# Substitutions in a minibinder designed against flavodoxin

The starting design was a helical minibinder of 68 residues, modelled with its second and third helices against a site on flavodoxin formed mostly by loops. All structures were computed rather than measured, as was every verdict on whether a substitution strengthened binding, weakened it or left it unchanged.

Target sequence: MSKVAVVFWSASGNTAAMATAIGDAAASNGAEVEYLAPADFSSAKVGDYDAIAFGCPAMGAEVLEEVEFEPMFTEVEGSLKGKKIGLFGSYGWGDGQWMRDWQERAIASGANLVMDGVMANYTPDETALGECASLGAALAQ

Starting binder sequence: SAEELVEELMKEYRKMRDLREMQAMLIYVKYLYDKATDPEDKETYKAAYREMDTLFQLQGLANLKAAQ

Computed backbone of the complex, before any changes:
């Protein structure tokens, strides 16, 4: 049984809805799923999971959330070599630049990014939730 | 003018607490930005959106805190 962490930050609930869809799909594929806030995750915990989904919305300057999420990801990224991961989040303004930059960081860290980061514009629609389910299934493999 | 429209929208927006209503307004201001051709108007809408997005995120956090 694989163990999957879903580590995310959400204020408006849009990224949280994506996290639920990912976790539900991973569980449906036989994974043990744990949901964690950024404050509860660290490099010391990376080895506890077979795969990790990281979720963070695009903030106003097209960056990761700067108070809780970015400090966590900065601390963790040095420990992701070879780790199966996925990225997800909701955006409003831009066209996904925060996700493209974030994917570059994840790839540079040596992580095994299982698919392109899953994005939703504002409230995730049926298509975006379907992509979340695909990510969850991939992480459970 | 863009400035007058933004002033009116911001008056209503600051009263909002429903995240769905606030998000609809964010979408509307982005539409105004995309439609505008005057660079000064575009900057006005962009600045408005940035402020509105900050308020939107703060309201989302406030709602989460109230639910605890």
């Amino acid at each position: 049984m694989s163990k999957v962490a879903v580590v995310f930050w959400s204020a408006s609930g849009n990224t949280a809805a994506m996290a639920t869809a990912i976790g539900d799909a991973a569980a449906s594929n036989g994974a043990e799923v744990e949901y964690l806030a950024p404050a509860d995750f660290s490099s010391a915990k990376v080895g506890d999971y077979d795969a990790i989904a990281f979720g963070c919305p695009a903030m106003g300057a097209e960056v990761l959330e700067e108070v809780e999420f970015e400090p966590m990801f900065t601390e963790v990224e040095g420990s992701l070599k070879g780790k199966k991961i996925g990225l997800f989040g909701s955006y409003g303004w831009g066209d996904g630049q925060w996700m493209r930059d974030w994917q570059e960081r994840a790839i540079a860290s040596g992580a095994n990014l299982v698919m392109d980061g899953v994005m939703a514009n504002y409230t995730p629609d049926e298509t975006a939730l379907g992509e979340c389910a695909s990510l969850g299934a991939a992480l459970a493999q | 003018s863009a400035e007058e429209l933004v002033e009116e929208l911001m008056k209503e927006y600051r009263k909002m607490r429903d995240l769905r209503e606030m998000q609809a307004m964010l979408i509307y201001v982005k539409y105004l930005y995309d439609k505008a051709t005057d660079p000064e108007d575009k900057e006005t809408y962009k600045a408005a959106y940035r402020e509105m997005d900050t308020l939107f995120q703060l309201q989302g956090l406030a709602n989460l805190k109230a639910a605890q």

On binder helix 2, L19 rested against target S12, Q23 hydrogen-bonded to target N14 and T123, and both Q23 and I27 lay against target Y122. Binder K30 and Y33, together with K46 and Y49 from helix 3, gathered around target W93. Y49 also hydrogen-bonded to the W93 backbone and to target Y122. Farther along helix 3, binder F56 met target S12, Q57 met target M59, and L61 sat against target W9 and A11. Each mutant was made from, and compared with, the best design up to that point, called the working design.

## L64Q

The L64Q mutant ranked better than the starting design. Near the end of binder helix 3, the leucine had only grazed target S10 and A11, whereas glutamine formed a hydrogen bond to the S10 backbone. An amide probably suited the exposed polar backbone of this loop better than a loosely placed hydrocarbon did. This mutant became the working design.

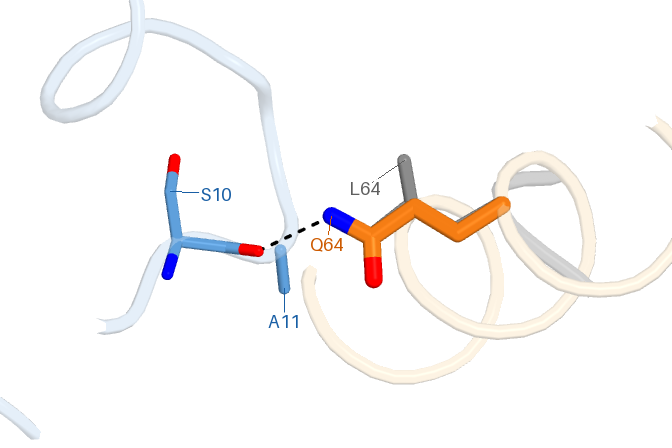
Binder L64Q beside target S10 and A11, with the old side chain in gray, the new one in orange and target residues in blue. Throughout, dashed lines are the polar contacts of just the one model drawn; the description keeps to bonds found in a majority of the models.

## K30E

K30E, in binder helix 2, was predicted to be severely damaging. The lysine had lain against target W93, and the mutant could not be placed reliably on the target. Lysine offers an aromatic ring a long aliphatic stem and a positive charge, so the shorter, negative glutamate may have been a poor partner on both grounds. K30 was retained.

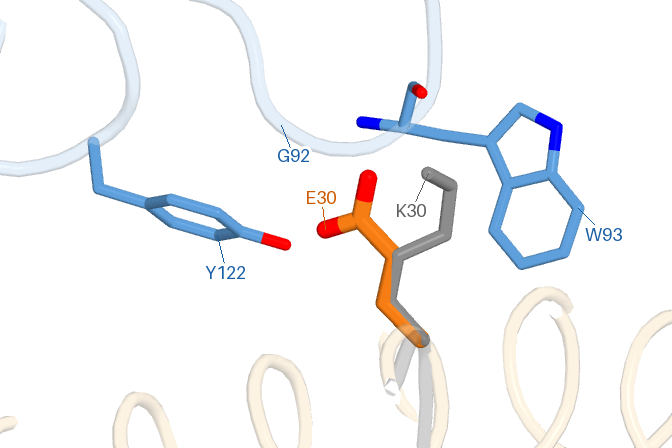
Binder K30E, overlaid on the earlier design's pose, with target G92, W93 and Y122.

## Q64Y

Predicted affinity decreased sharply with Q64Y. The substitution removed the helix 3 glutamine that bonded to the backbone of target S10, and no dependable binding mode emerged. Tyrosine can also form hydrogen bonds, but its hydroxyl sits on a bulky, rigid ring that presumably could not take the place of the flexible amide. The working design kept Q64.

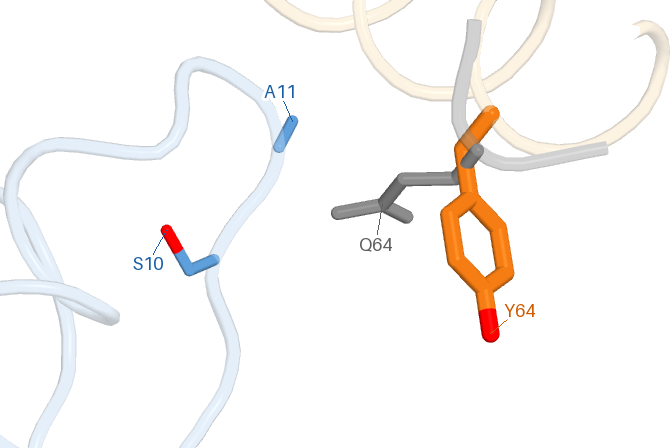
Binder Q64Y next to target S10 and A11.

## Q23L

The Q23L mutant was far less likely to bind, by the model, and was discarded. From helix 2, the glutamine had hydrogen-bonded to target N14 and T123 while leaning on Y122. With leucine, the binder's position became uncertain. Leucine is similar in size but has no polar side-chain atoms, which suggested that filling the space was not enough.

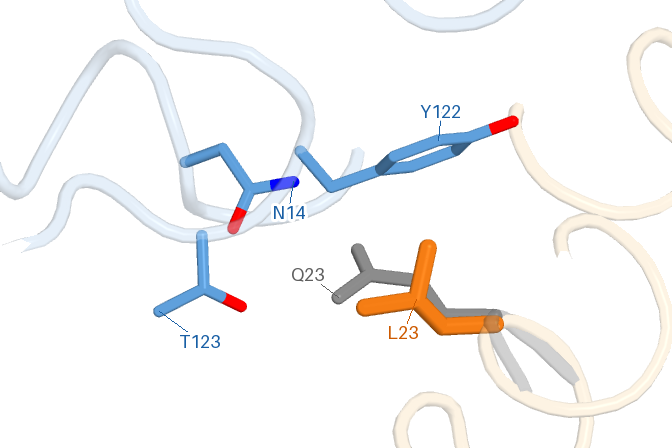
Binder Q23L, superimposed on the earlier design's pose, with target N14, Y122 and T123.

## L19A

Predicted affinity was much lower for L19A. The helix 2 leucine had covered target S12, and shortening it to a methyl group left no convincing model of the complex. Its bulk may have helped to seat the helix against that loop or to support the binder's own fold. L19 stayed in place.

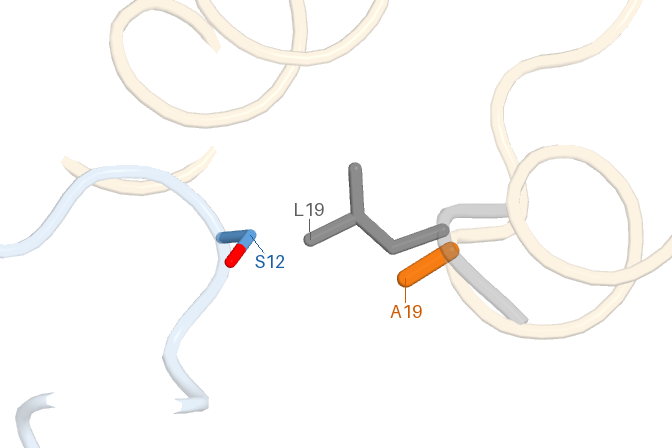
Binder L19A, laid over the earlier design's pose, beside target S12.

## Y33H

Y33H was predicted to be advantageous. At this helix 2 position, both tyrosine and histidine lay against target W93, so the contacts did not explain the gain. The smaller ring may simply have fitted more easily among the other side chains around the tryptophan. The substitution was carried forward, making the working design L64Q+Y33H.

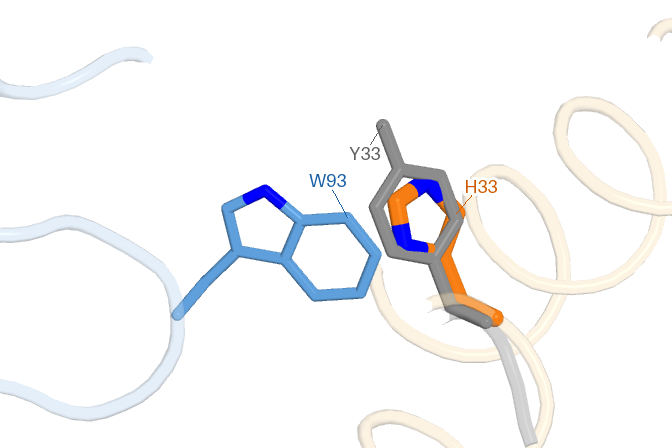
Binder Y33H alongside target W93.

## T37E

The T37E mutant ranked about level with the working design. Position 37 lay in a binder loop, where neither threonine nor glutamate made lasting contact with the target. That probably explained why the added negative charge mattered little. The substitution was not adopted.

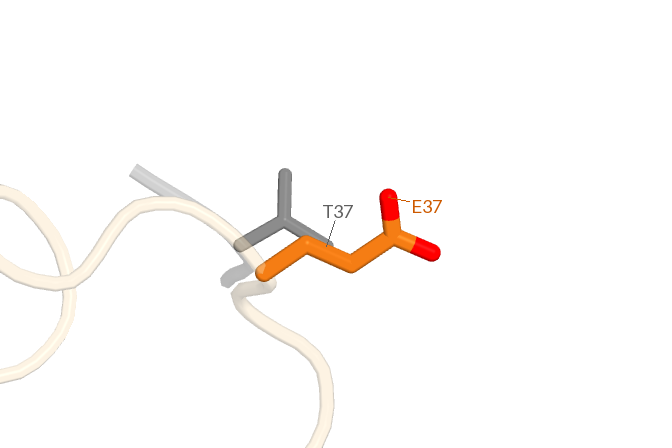
Binder T37E, with no target residue near enough to be drawn.

## Q23F

With Q23F, the design ranked far worse, and the glutamine was kept. Phenylalanine could not supply the hydrogen bonds from helix 2 to target N14 and T123, and the mutant had no well-defined placement. Although an aromatic ring might in principle stack with target Y122, the result matched that of Q23L and again pointed to a need for polar groups.

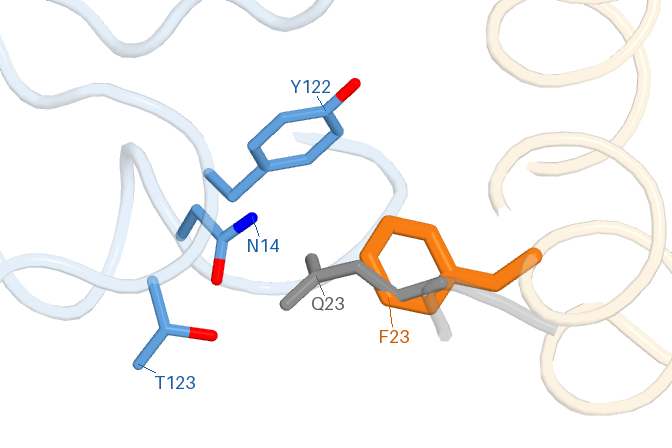
Binder Q23F among target N14, Y122 and T123.

## F56M

Predicted affinity increased with F56M. The phenylalanine on binder helix 3 had pressed against target S12, whereas methionine only brushed it, so closer contact could not account for the improvement. One possibility was that a flexible side chain was easier to accommodate than a rigid ring beside this small polar residue. The working design became L64Q+Y33H+F56M.

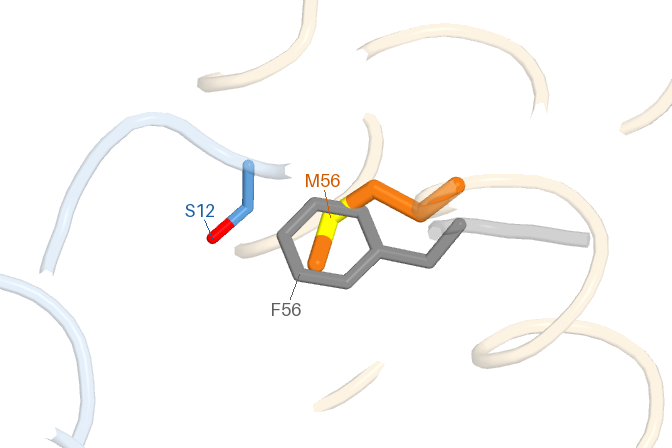
Binder F56M near target S12.

## Q57R

Q57R was predicted to be tolerated, with no clear gain or loss. In the working design, this helix 3 glutamine now rested on target A11. Arginine kept that contact, reached target M59 and hydrogen-bonded to the backbone of target A58, while binder M56 settled against target S12. The cost of ordering and partly desolvating a long, charged side chain may have offset these additions. Q57 was retained.

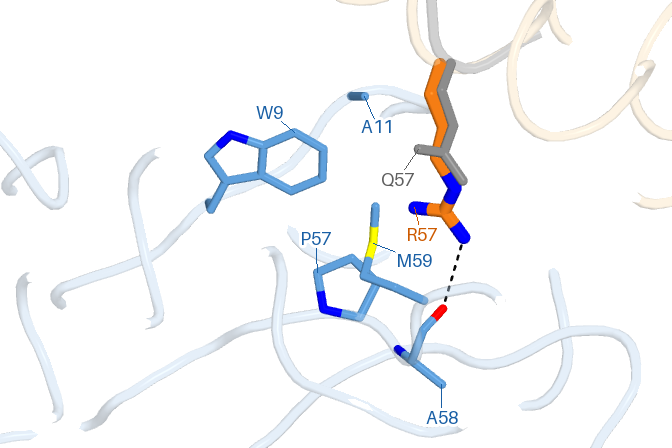
Binder Q57R with target W9, A11, P57, A58 and M59.

## K35Q

Predicted affinity was essentially unchanged by K35Q. Although position 35 belonged to binder helix 2, neither lysine nor glutamine engaged the target consistently, so the charge there seemed dispensable. Elsewhere, binder Q57 picked up a contact with target M59, without evident benefit. The working design remained as it was.

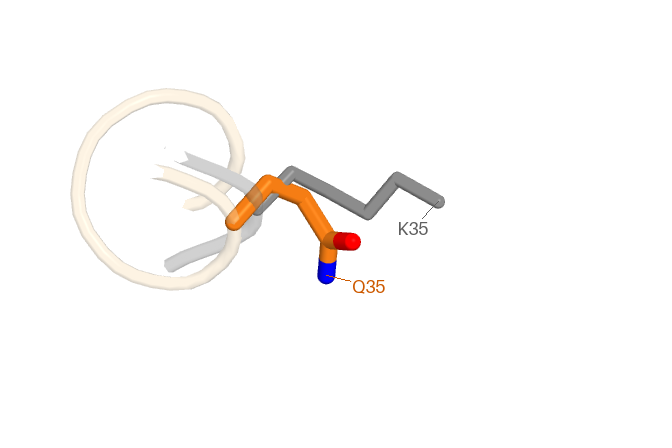
Binder K35Q, with no target residue close enough to appear.

## T37E in the L64Q+Y33H+F56M background

Tested with M56 now present, T37E was again predicted to be tolerated. As before, neither side chain at this binder loop position held a contact with the target. The agreement between backgrounds suggested that the position contributed little to recognition, and T37 was kept.

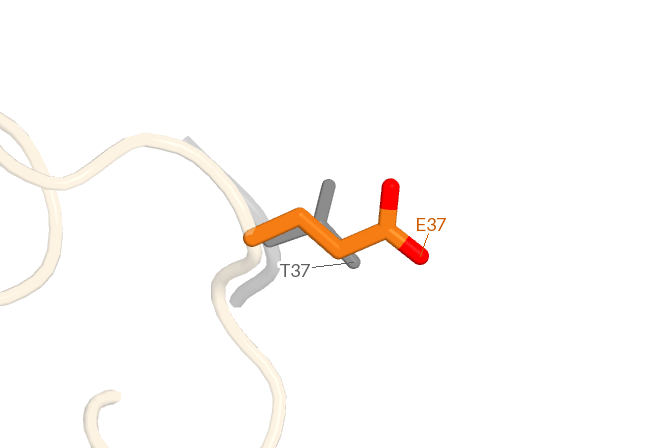
Binder T37E, with no target residue within drawing range.

## Q23S

Q23S was predicted to be highly damaging and was not carried forward. Without the helix 2 glutamine that linked target N14, T123 and Y122, the complex could not be modelled with confidence. Serine is polar but was probably too short to span these partners. Together with the leucine and phenylalanine mutants, this implied that position 23 needed both reach and hydrogen-bonding ability.

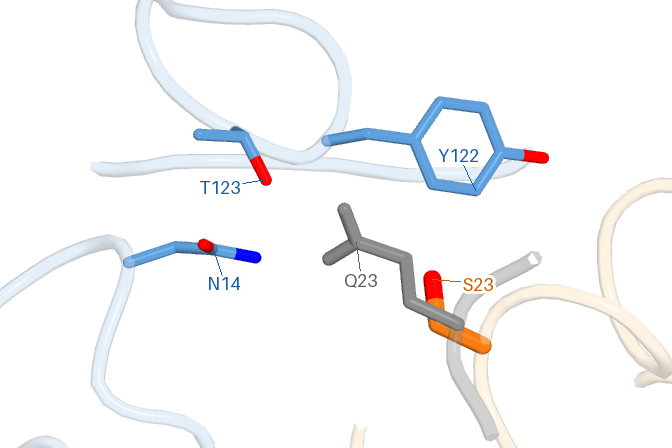
Binder Q23S with target N14, Y122 and T123.

## Q64V

The Q64V mutant ranked much worse, so Q64 stayed. Valine lost the hydrogen bond to the backbone of target S10 and made no persistent contact in its place. A contact gained between binder Q57 and target M59 did not compensate. Glutamine had now outranked leucine, tyrosine and valine, consistent with a preference for its amide. Valine's low helix propensity may also have unsettled the end of helix 3.

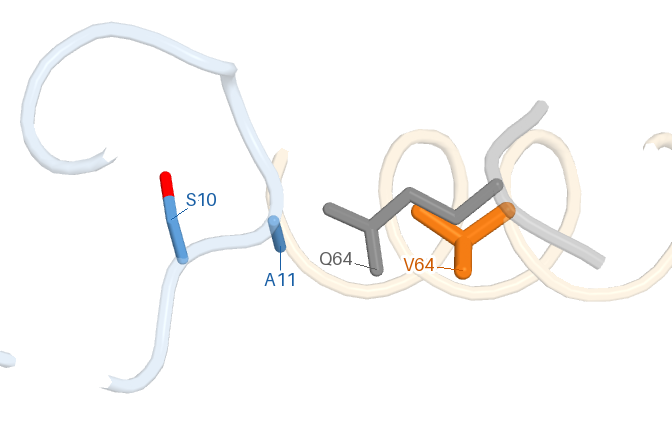
Binder Q64V beside target S10 and A11.

## Y49R

By the model, Y49R made the design far less likely to bind. The helix 3 tyrosine had set its ring against target W93 and hydrogen-bonded to both the W93 backbone and target Y122. The arginine mutant yielded no trustworthy arrangement. A flexible, charged side chain presumably could not reproduce the combination of a flat ring and a precisely held hydroxyl. Y49 was retained.

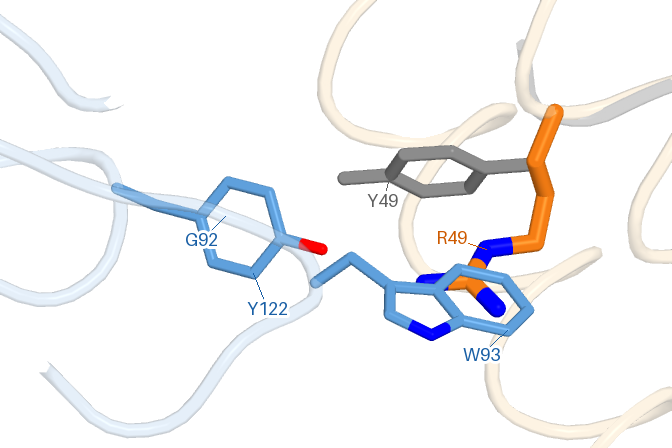
Binder Y49R, overlaid on the earlier design's pose, with target G92, W93 and Y122.

## L61W

L61W caused a large decrease in predicted affinity and was set aside. The helix 3 leucine had nestled against target W9 and A11, but with tryptophan the binder's placement was unresolved. Because both residues are hydrophobic, the likelier problem was the size or shape of the indole ring.

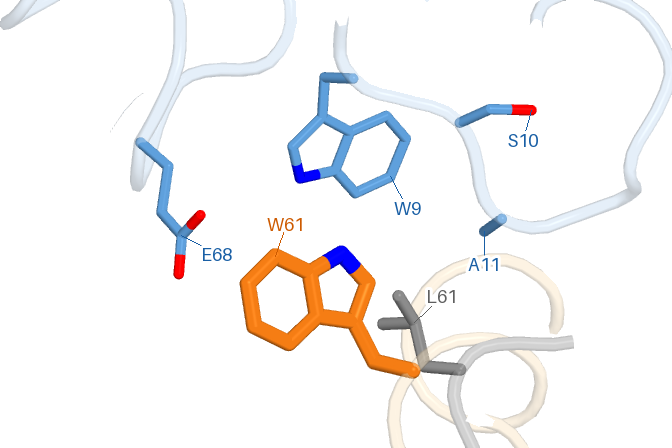
Binder L61W with target W9, S10, A11 and E68.

## L64Q+Y33H+F56M

The best design overall was L64Q+Y33H+F56M, which ranked far better than the starting design.

Final binder sequence: SAEELVEELMKEYRKMRDLREMQAMLIYVKYLHDKATDPEDKETYKAAYREMDTLMQLQGLANQKAAQ

Its interface was predicted with confidence and preserved most of the original contacts. Binder Q64 bonded to the backbone of target S10, H33 lay against target W93, and Q57 rested on target A11. Binder R20, although never substituted, now hydrogen-bonded to the backbone of target S12, a contact that could not be traced to any single substitution.

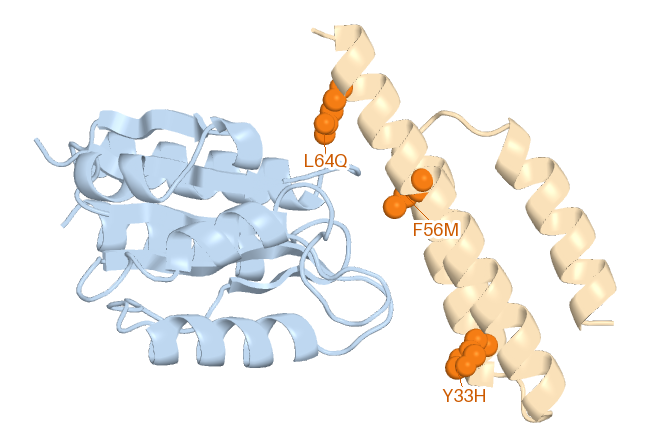
The whole final complex, with the target in pale blue, the binder in pale orange and the side chains that differ from the start as orange spheres.

## What the predictions favored against flavodoxin

The modelled interface rested on packing around the target's aromatic residues and on well-placed hydrogen bonds. Around target W93, the predictions favored tyrosine at binder position 49, lysine over glutamate at 30, and histidine over tyrosine at 33. They favored a long, neutral amide both at position 23, facing target N14 and T123, and at position 64, facing the backbone of target S10. Along target W9 to S12, medium-sized nonaromatic side chains fared best: leucine at binder positions 19 and 61, and methionine at 56. Binder R20, I27 and K46 also touched the target but were not varied.

The changes to avoid, according to the predictions, were hydrophobic or short replacements for binder Q23, aliphatic or aromatic replacements for Q64, charge reversal at K30, arginine in place of Y49, truncation of L19 and a bulky ring in place of L61. The substitutions tried away from the interface, at positions 35 and 37, made little difference. Neither did arginine at 57 improve the ranking, so added contacts alone were no assurance of higher predicted affinity.